# Nanobody edits against Halanaerobium glutaredoxin

Target, glutaredoxin from Halanaerobium: MSLIGKIKNMINQKKIIYSSEVCSDCQLAEKFFKNNKIDIEIKHIENQENRKELKKRHGKVLVPTIILGNDKFIGFEQNKDMIKKKLNL

Starting nanobody, numbered sequentially along the chain: QVQLVETGGGLVQAGGSLRLSCAASGSVFSIANMGWFRQAPGKEREFVATINWRSGSTYYADSVKGRFTISRDNGKNMVYLQMHSLKPEDTAIYYCAAVVQGYTVFAEDYDYWGQGTQVTVSS

This is the structural model for those sequences.
Amino acid sequence: MSLIGKIKNMINQKKIIYSSEVCSDCQLAEKFFKNNKIDIEIKHIENQENRKELKKRHGKVLVPTIILGNDKFIGFEQNKDMIKKKLNL
Amino acid sequence: QVQLVETGGGLVQAGGSLRLSCAASGSVFSIANMGWFRQAPGKEREFVATINWRSGSTYYADSVKGRFTISRDNGKNMVYLQMHSLKPEDTAIYYCAAVVQGYTVFAEDYDYWGQGTQVTVSS
């Protein structure tokens, strides 16, 4: 695999959830990823750096914000079918 | 476009109770979460409680936990804040707010706001 192909593959596999311990939709999302063995980076907004990063990159501190490759989903339950499809589940 | 109208504010003695109501109209199908905020004179707007519009899941600020209950009536597009054991420090203008995507406790990230209803708790 070429260096360019390797970089594109890494971008396509990027998985991040900005989450909160006090957000029920967030906790459903985290449980969903855990139960389906999805390797996803969890960034809790109780951490100020994660909160600032989310604000800077996405304009608002809305959770859950779920990044799957080039796709962004705000809210888990309302986007569950599309998230499943993106993850081939 | 969502319009929010609060009612139920008033003057109450410490230890008393009030029930606030928020009527939502317009594109109410688009709402993800509703919340109550409050603002005392000279202070920043403070988060009070939220409710997920579809699931009914709730979250409360520590300062009101155990004393306030947020609830909804899906058939009437109403959100309520039942307040018990009121204290003088609960005195504020109470605002109903709605966010159309995701969840937040930060006032700046809510999309729609009511005009507020005054709650005054006398000692």

All structures and outcomes here are computed predictions, and no affinity is measured.

## Round 1: F106W

The binder's Phe106, in CDR3, rests against target Arg51 and Val61. With tryptophan there, the design is expected to be a weaker binder. No reliable pose emerges, perhaps because the double ring is too bulky for the space. The starting design remains the running best.

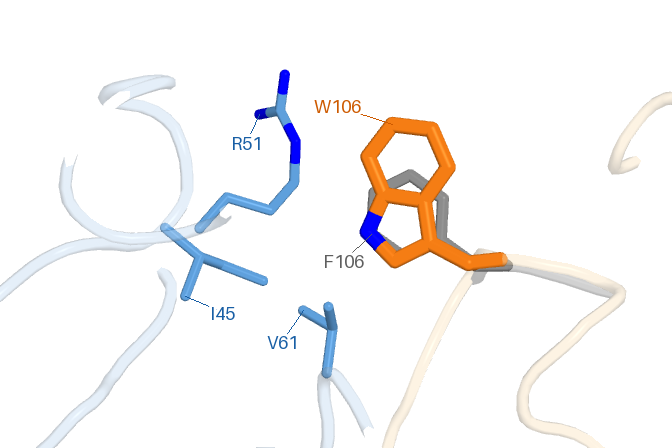
F106W beside target Ile45, Arg51 and Val61, with the old side chain gray, the new one orange and target residues blue. Dashes in these pictures mark polar contacts in a single prediction; the text counts only contacts that most of the models share.

## Round 2: G102W+T104E+F106L

In CDR3, Gly102 grazes target Val63, Ile74, Gly75 and Gln78, while Thr104 hydrogen-bonds to the Val61 backbone and lies against Leu62. Phe106 touches Arg51 and Val61. Changing all three is computed to be unfavorable and is not kept. The pose becomes uncertain; crowding at 102 or charge at 104 could contribute, but their effects cannot be separated.

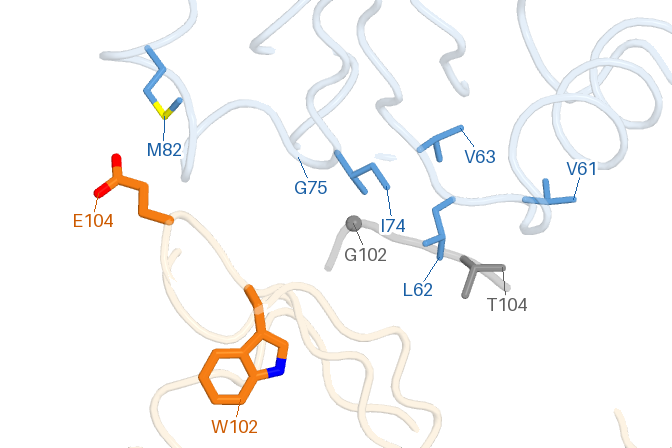
G102W+T104E overlaid on the earlier design's pose, near target Val61, Leu62, Val63 and Ile74.

## Round 3: Y59L

Tyr59, in the binder's CDR2, sits against the target's loop residue Val22. The leucine variant is expected to bind more weakly and is dropped. It cannot be placed confidently, which suggests that a branched aliphatic group is a poor substitute for the flat ring.

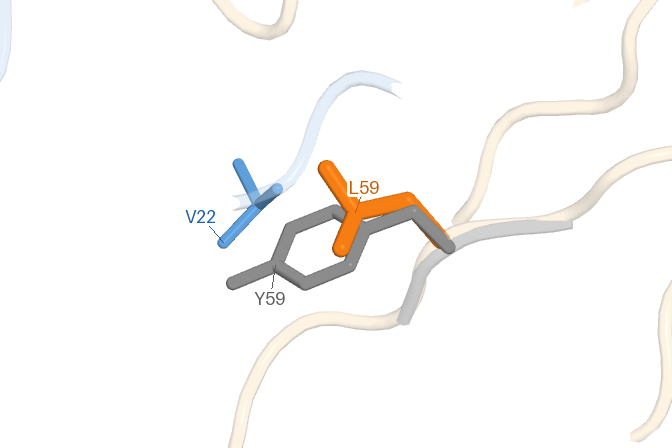
Y59L overlaid on the earlier design's pose, beside target Val22.

## Round 4: D109N

CDR3's Asp109 forms a salt bridge with target Lys55, leans on Lys60 and hydrogen-bonds to the Val61 backbone. The neutral amide leaves predicted binding about the same, so the running best stands. Asn109 retains only the backbone hydrogen bond, hinting that this matters more than the charge.

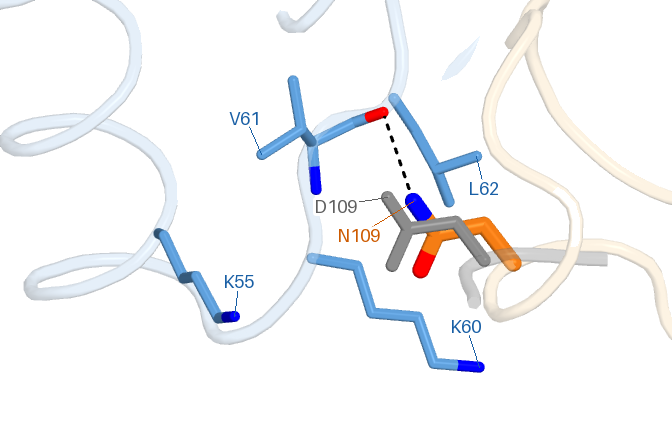
D109N with target Lys55, Lys60, Val61 and Leu62.

## Round 5: F29S+S55R+D109E

Neither Phe29 in CDR1 nor Ser55 in CDR2 touches the target consistently, while Asp109 engages target Lys55, Lys60 and Val61. The triple variant is expected to be a stronger binder and becomes the running best.

Ser29 still has no steady contact. Binder Arg55 reaches target Leu28 and forms a salt bridge with Glu77. The longer Glu109 keeps the aspartate's interactions and adds packing against Val61. Elsewhere, binder Tyr103 gains contact with target Val22, and binder Asp111 loses its salt bridge to Lys60. The added contacts may explain the gain, but no single edit can take the credit.

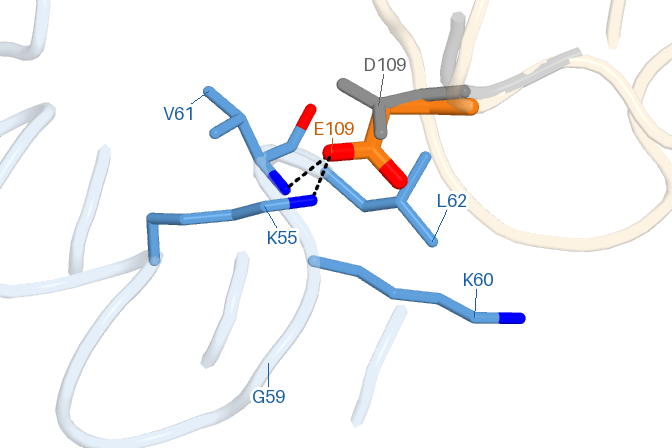
D109E with target Lys55, Lys60, Val61 and Leu62.

## Round 6: Y103V

CDR3's Tyr103 covers target Val22, Cys23 and Val63, and shares a backbone-to-backbone hydrogen bond with Val63. Valine is computed to be unfavorable and is not adopted. The hydrogen bond and Cys23 contact survive, but packing against both target valines disappears, probably because the short side chain cannot span the patch.

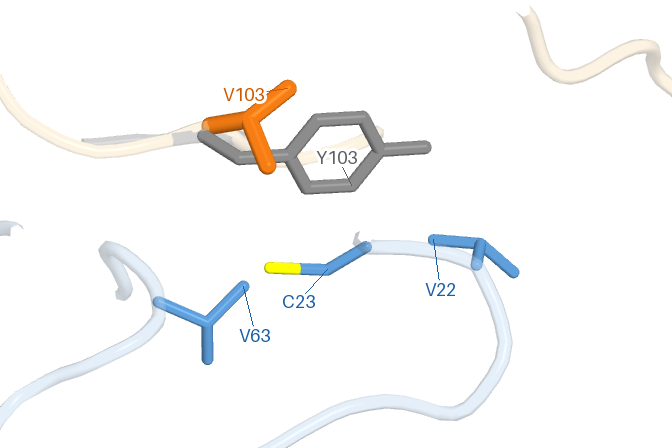
Y103V with target Val22, Cys23 and Val63.

## Round 7: F106L

This edit alone replaces the binder's Phe106, the ring against target Arg51 and Val61. It is computed to be roughly neutral, and phenylalanine stays. Leu106 keeps Val61 but loses Arg51, so a medium-sized hydrophobic group seems sufficient. This points to the other two edits as the likelier trouble in round 2.

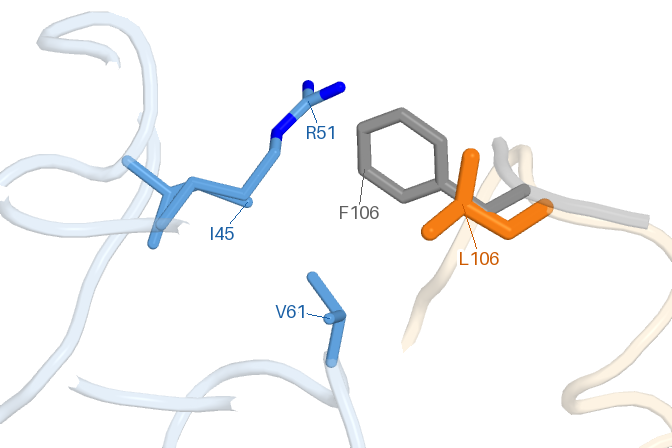
F106L with target Ile45, Arg51 and Val61.

## Round 8: R55D

Binder Arg55 lies against target Leu28 and pairs with Glu77. Reversing its charge is computed to be favorable, giving a new running best. Asp55 trades both contacts for a hydrogen bond to Ser24, in a target helix. A short hydrogen-bond acceptor may suit this spot better than a long, flexible arginine, even one that makes a salt bridge.

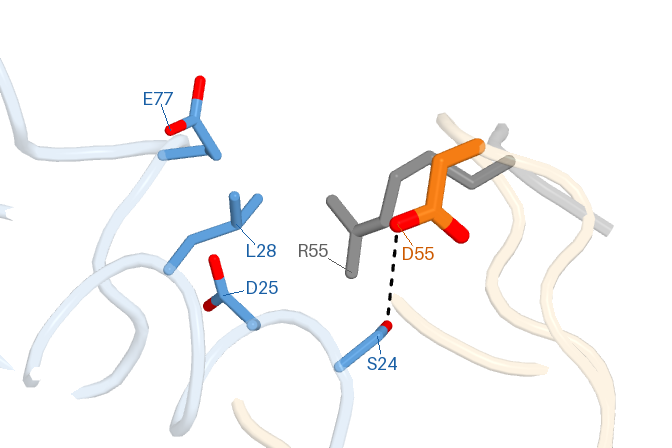
R55D with target Ser24, Asp25, Leu28 and Glu77.

## Round 9: Y59W

Tryptophan replaces the binder's Tyr59, which rests on target Val22. The result is expected to be a much weaker binder and is discarded. Trp59 still touches Val22, so the contacts do not explain the drop.

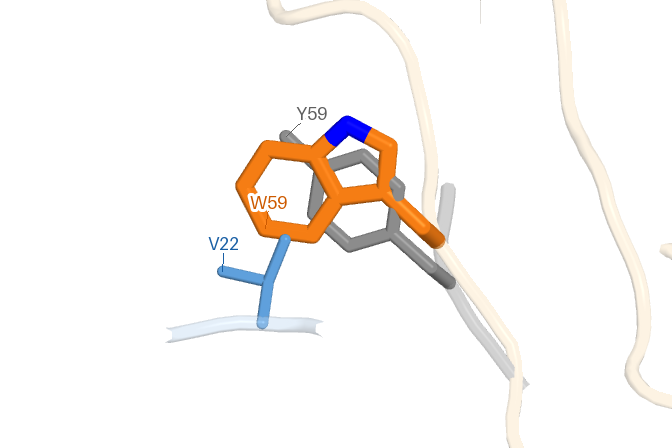
Y59W beside target Val22.

## Round 10: D55T

The binder's Asp55 hydrogen-bonds to target Ser24. Threonine is computed to be unfavorable, so aspartate stays. Thr55 only brushes Ser24, and binder Ser57 loses its own hydrogen bond to that residue. A small hydroxyl side chain apparently cannot hold this end of CDR2 as the carboxylate does.

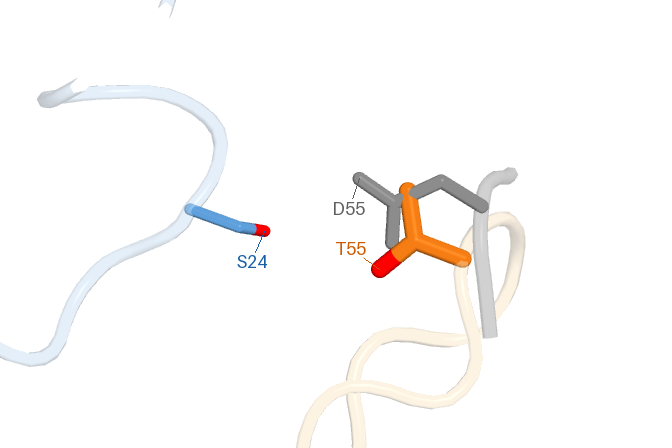
D55T beside target Ser24.

## Round 11: S57Y

Ser57, in CDR2, also hydrogen-bonds to target Ser24. With tyrosine in its place, the nanobody is expected to be a stronger binder, and the edit joins the running best. Tyr57 gives up the hydrogen bond and lies across Val22 and Ser24. The broader packing surface plausibly outweighs the lost polar contact.

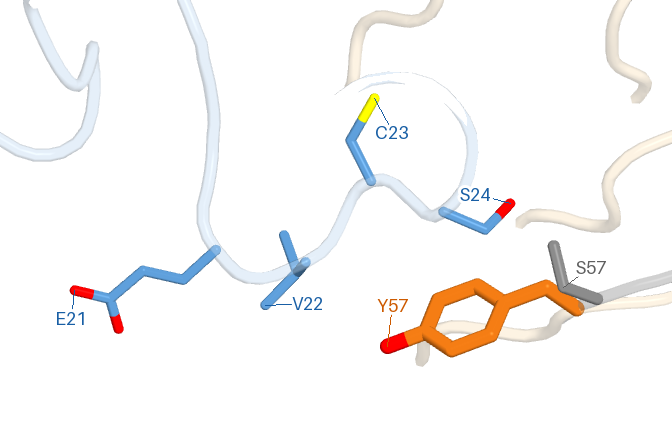
S57Y with target Glu21, Val22, Cys23 and Ser24.

## Round 12: Y59M

Methionine takes the place of binder Tyr59 against target Val22. The swap is computed to be strongly unfavorable and is left behind. No dependable pose is found. Since leucine, tryptophan and methionine all fare worse, the site probably needs tyrosine's particular shape or hydroxyl, beyond simple hydrophobicity.

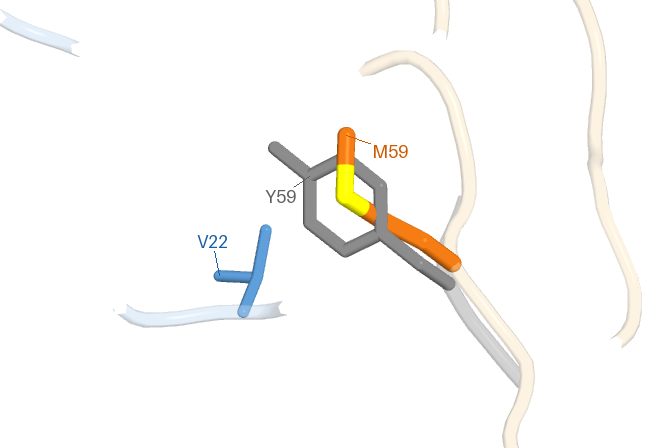
Y59M beside target Val22.

## Round 13: V99F

CDR3's Val99 makes only glancing contact with target Leu62. A far weaker binder is expected with phenylalanine, so valine is retained. The model cannot settle on a pose; the ring may crowd the interface or distort CDR3.

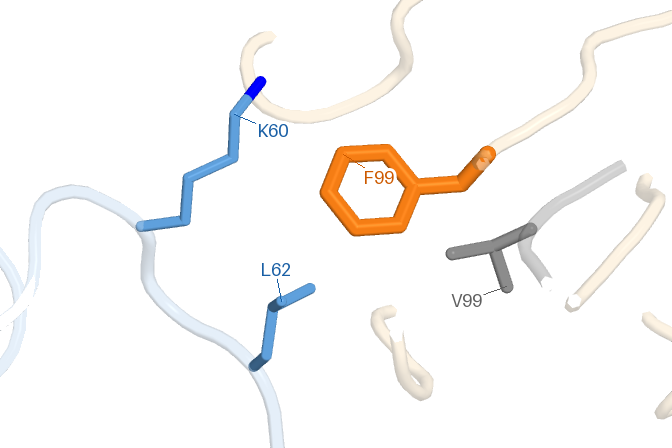
V99F with target Lys60 and Leu62.

## Round 14: Y103F

Binder Tyr103 spans target Val22, Cys23 and Val63, with its backbone bonded to Val63. Removing the hydroxyl is computed to be favorable, and this variant takes over as the running best. Phe103 preserves all those contacts, so they do not account for the gain. The nonpolar patch may want the ring, which valine lacks, without the cost of burying a polar group.

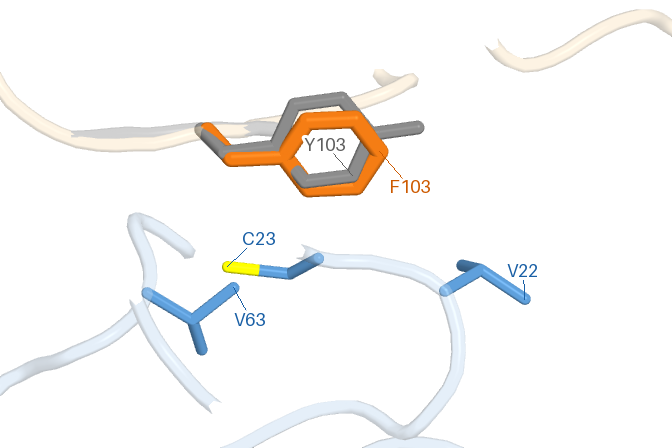
Y103F with target Val22, Cys23 and Val63.

## Round 15: T104D

The binder's Thr104 hydrogen-bonds to the backbone of target Val61 and nestles against Leu62. Aspartate is computed to be highly unfavorable and is not carried forward. The pose is unreliable, as with Glu104 in round 2. A carboxylate lacks threonine's hydrogen-bond donor and methyl group, and is likely costly to bury here.

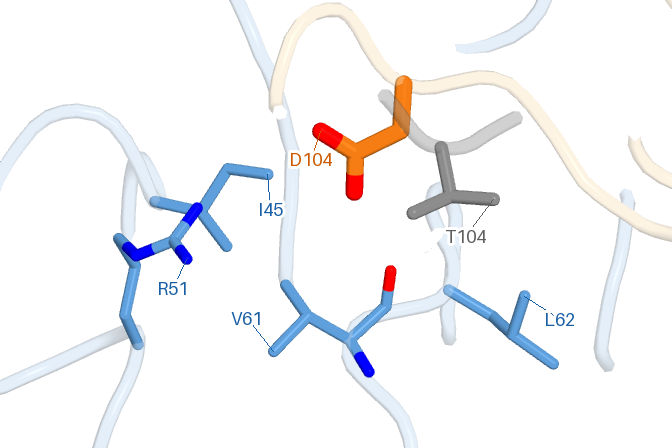
T104D with target Ile45, Arg51, Val61 and Leu62.

## Round 16: E109M

Binder Glu109 pairs with target Lys55, packs against Lys60 and Val61, and hydrogen-bonds to the Val61 backbone. The methionine variant is expected to be a much weaker binder, so glutamate stays. Met109 touches Lys60 and Leu62 but makes neither polar interaction. Because asparagine is tolerated without the salt bridge, the lost backbone hydrogen bond is the likelier cause.

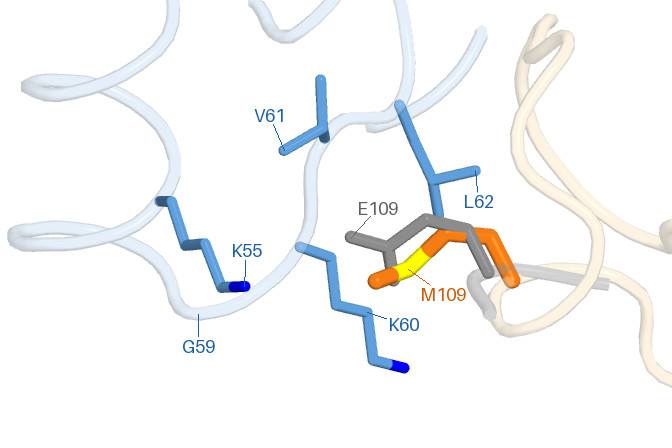
E109M with target Lys55, Lys60, Val61 and Leu62.

## The resulting design

The overall best is the round 14 design, which differs from the start by F29S+S55D+S57Y+Y103F+D109E. It is expected to be a far stronger binder, and its interface is modelled with confidence.

Final sequence: QVQLVETGGGLVQAGGSLRLSCAASGSVSSIANMGWFRQAPGKEREFVATINWRDGYTYYADSVKGRFTISRDNGKNMVYLQMHSLKPEDTAIYYCAAVVQGFTVFAEEYDYWGQGTQVTVSS

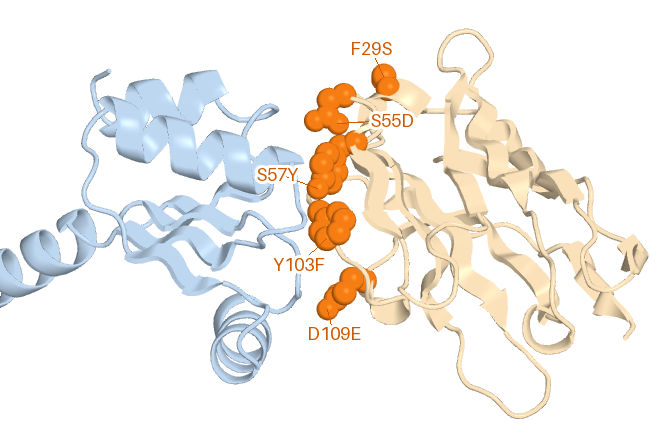
The whole final complex, with the target pale blue, the binder pale orange and side chains that differ from the start as orange spheres.

## What this target wants

The predictions favor a CDR3 that grips the target's loops through both packing and backbone hydrogen bonds. Phenylalanine at binder position 103 covers target Val22, Cys23 and Val63, and threonine at 104 holds Val61 and Leu62. Position 106 takes phenylalanine or leucine against Val61. Position 109 needs a polar side chain that reaches the Val61 backbone, with glutamate also pairing with target Lys55. Binder Gln101 contacts Ile74 on a target strand, but is untested.

In CDR2, the predictions favor aspartate at 55 to hydrogen-bond to target Ser24, tyrosine at 57 to pack against that serine, and the original tyrosine at 59 against Val22.

They disfavor larger rings at binder positions 99 and 106, a small side chain at 103, an acid at 104, methionine at 109, threonine at 55, and every replacement tried for Tyr59.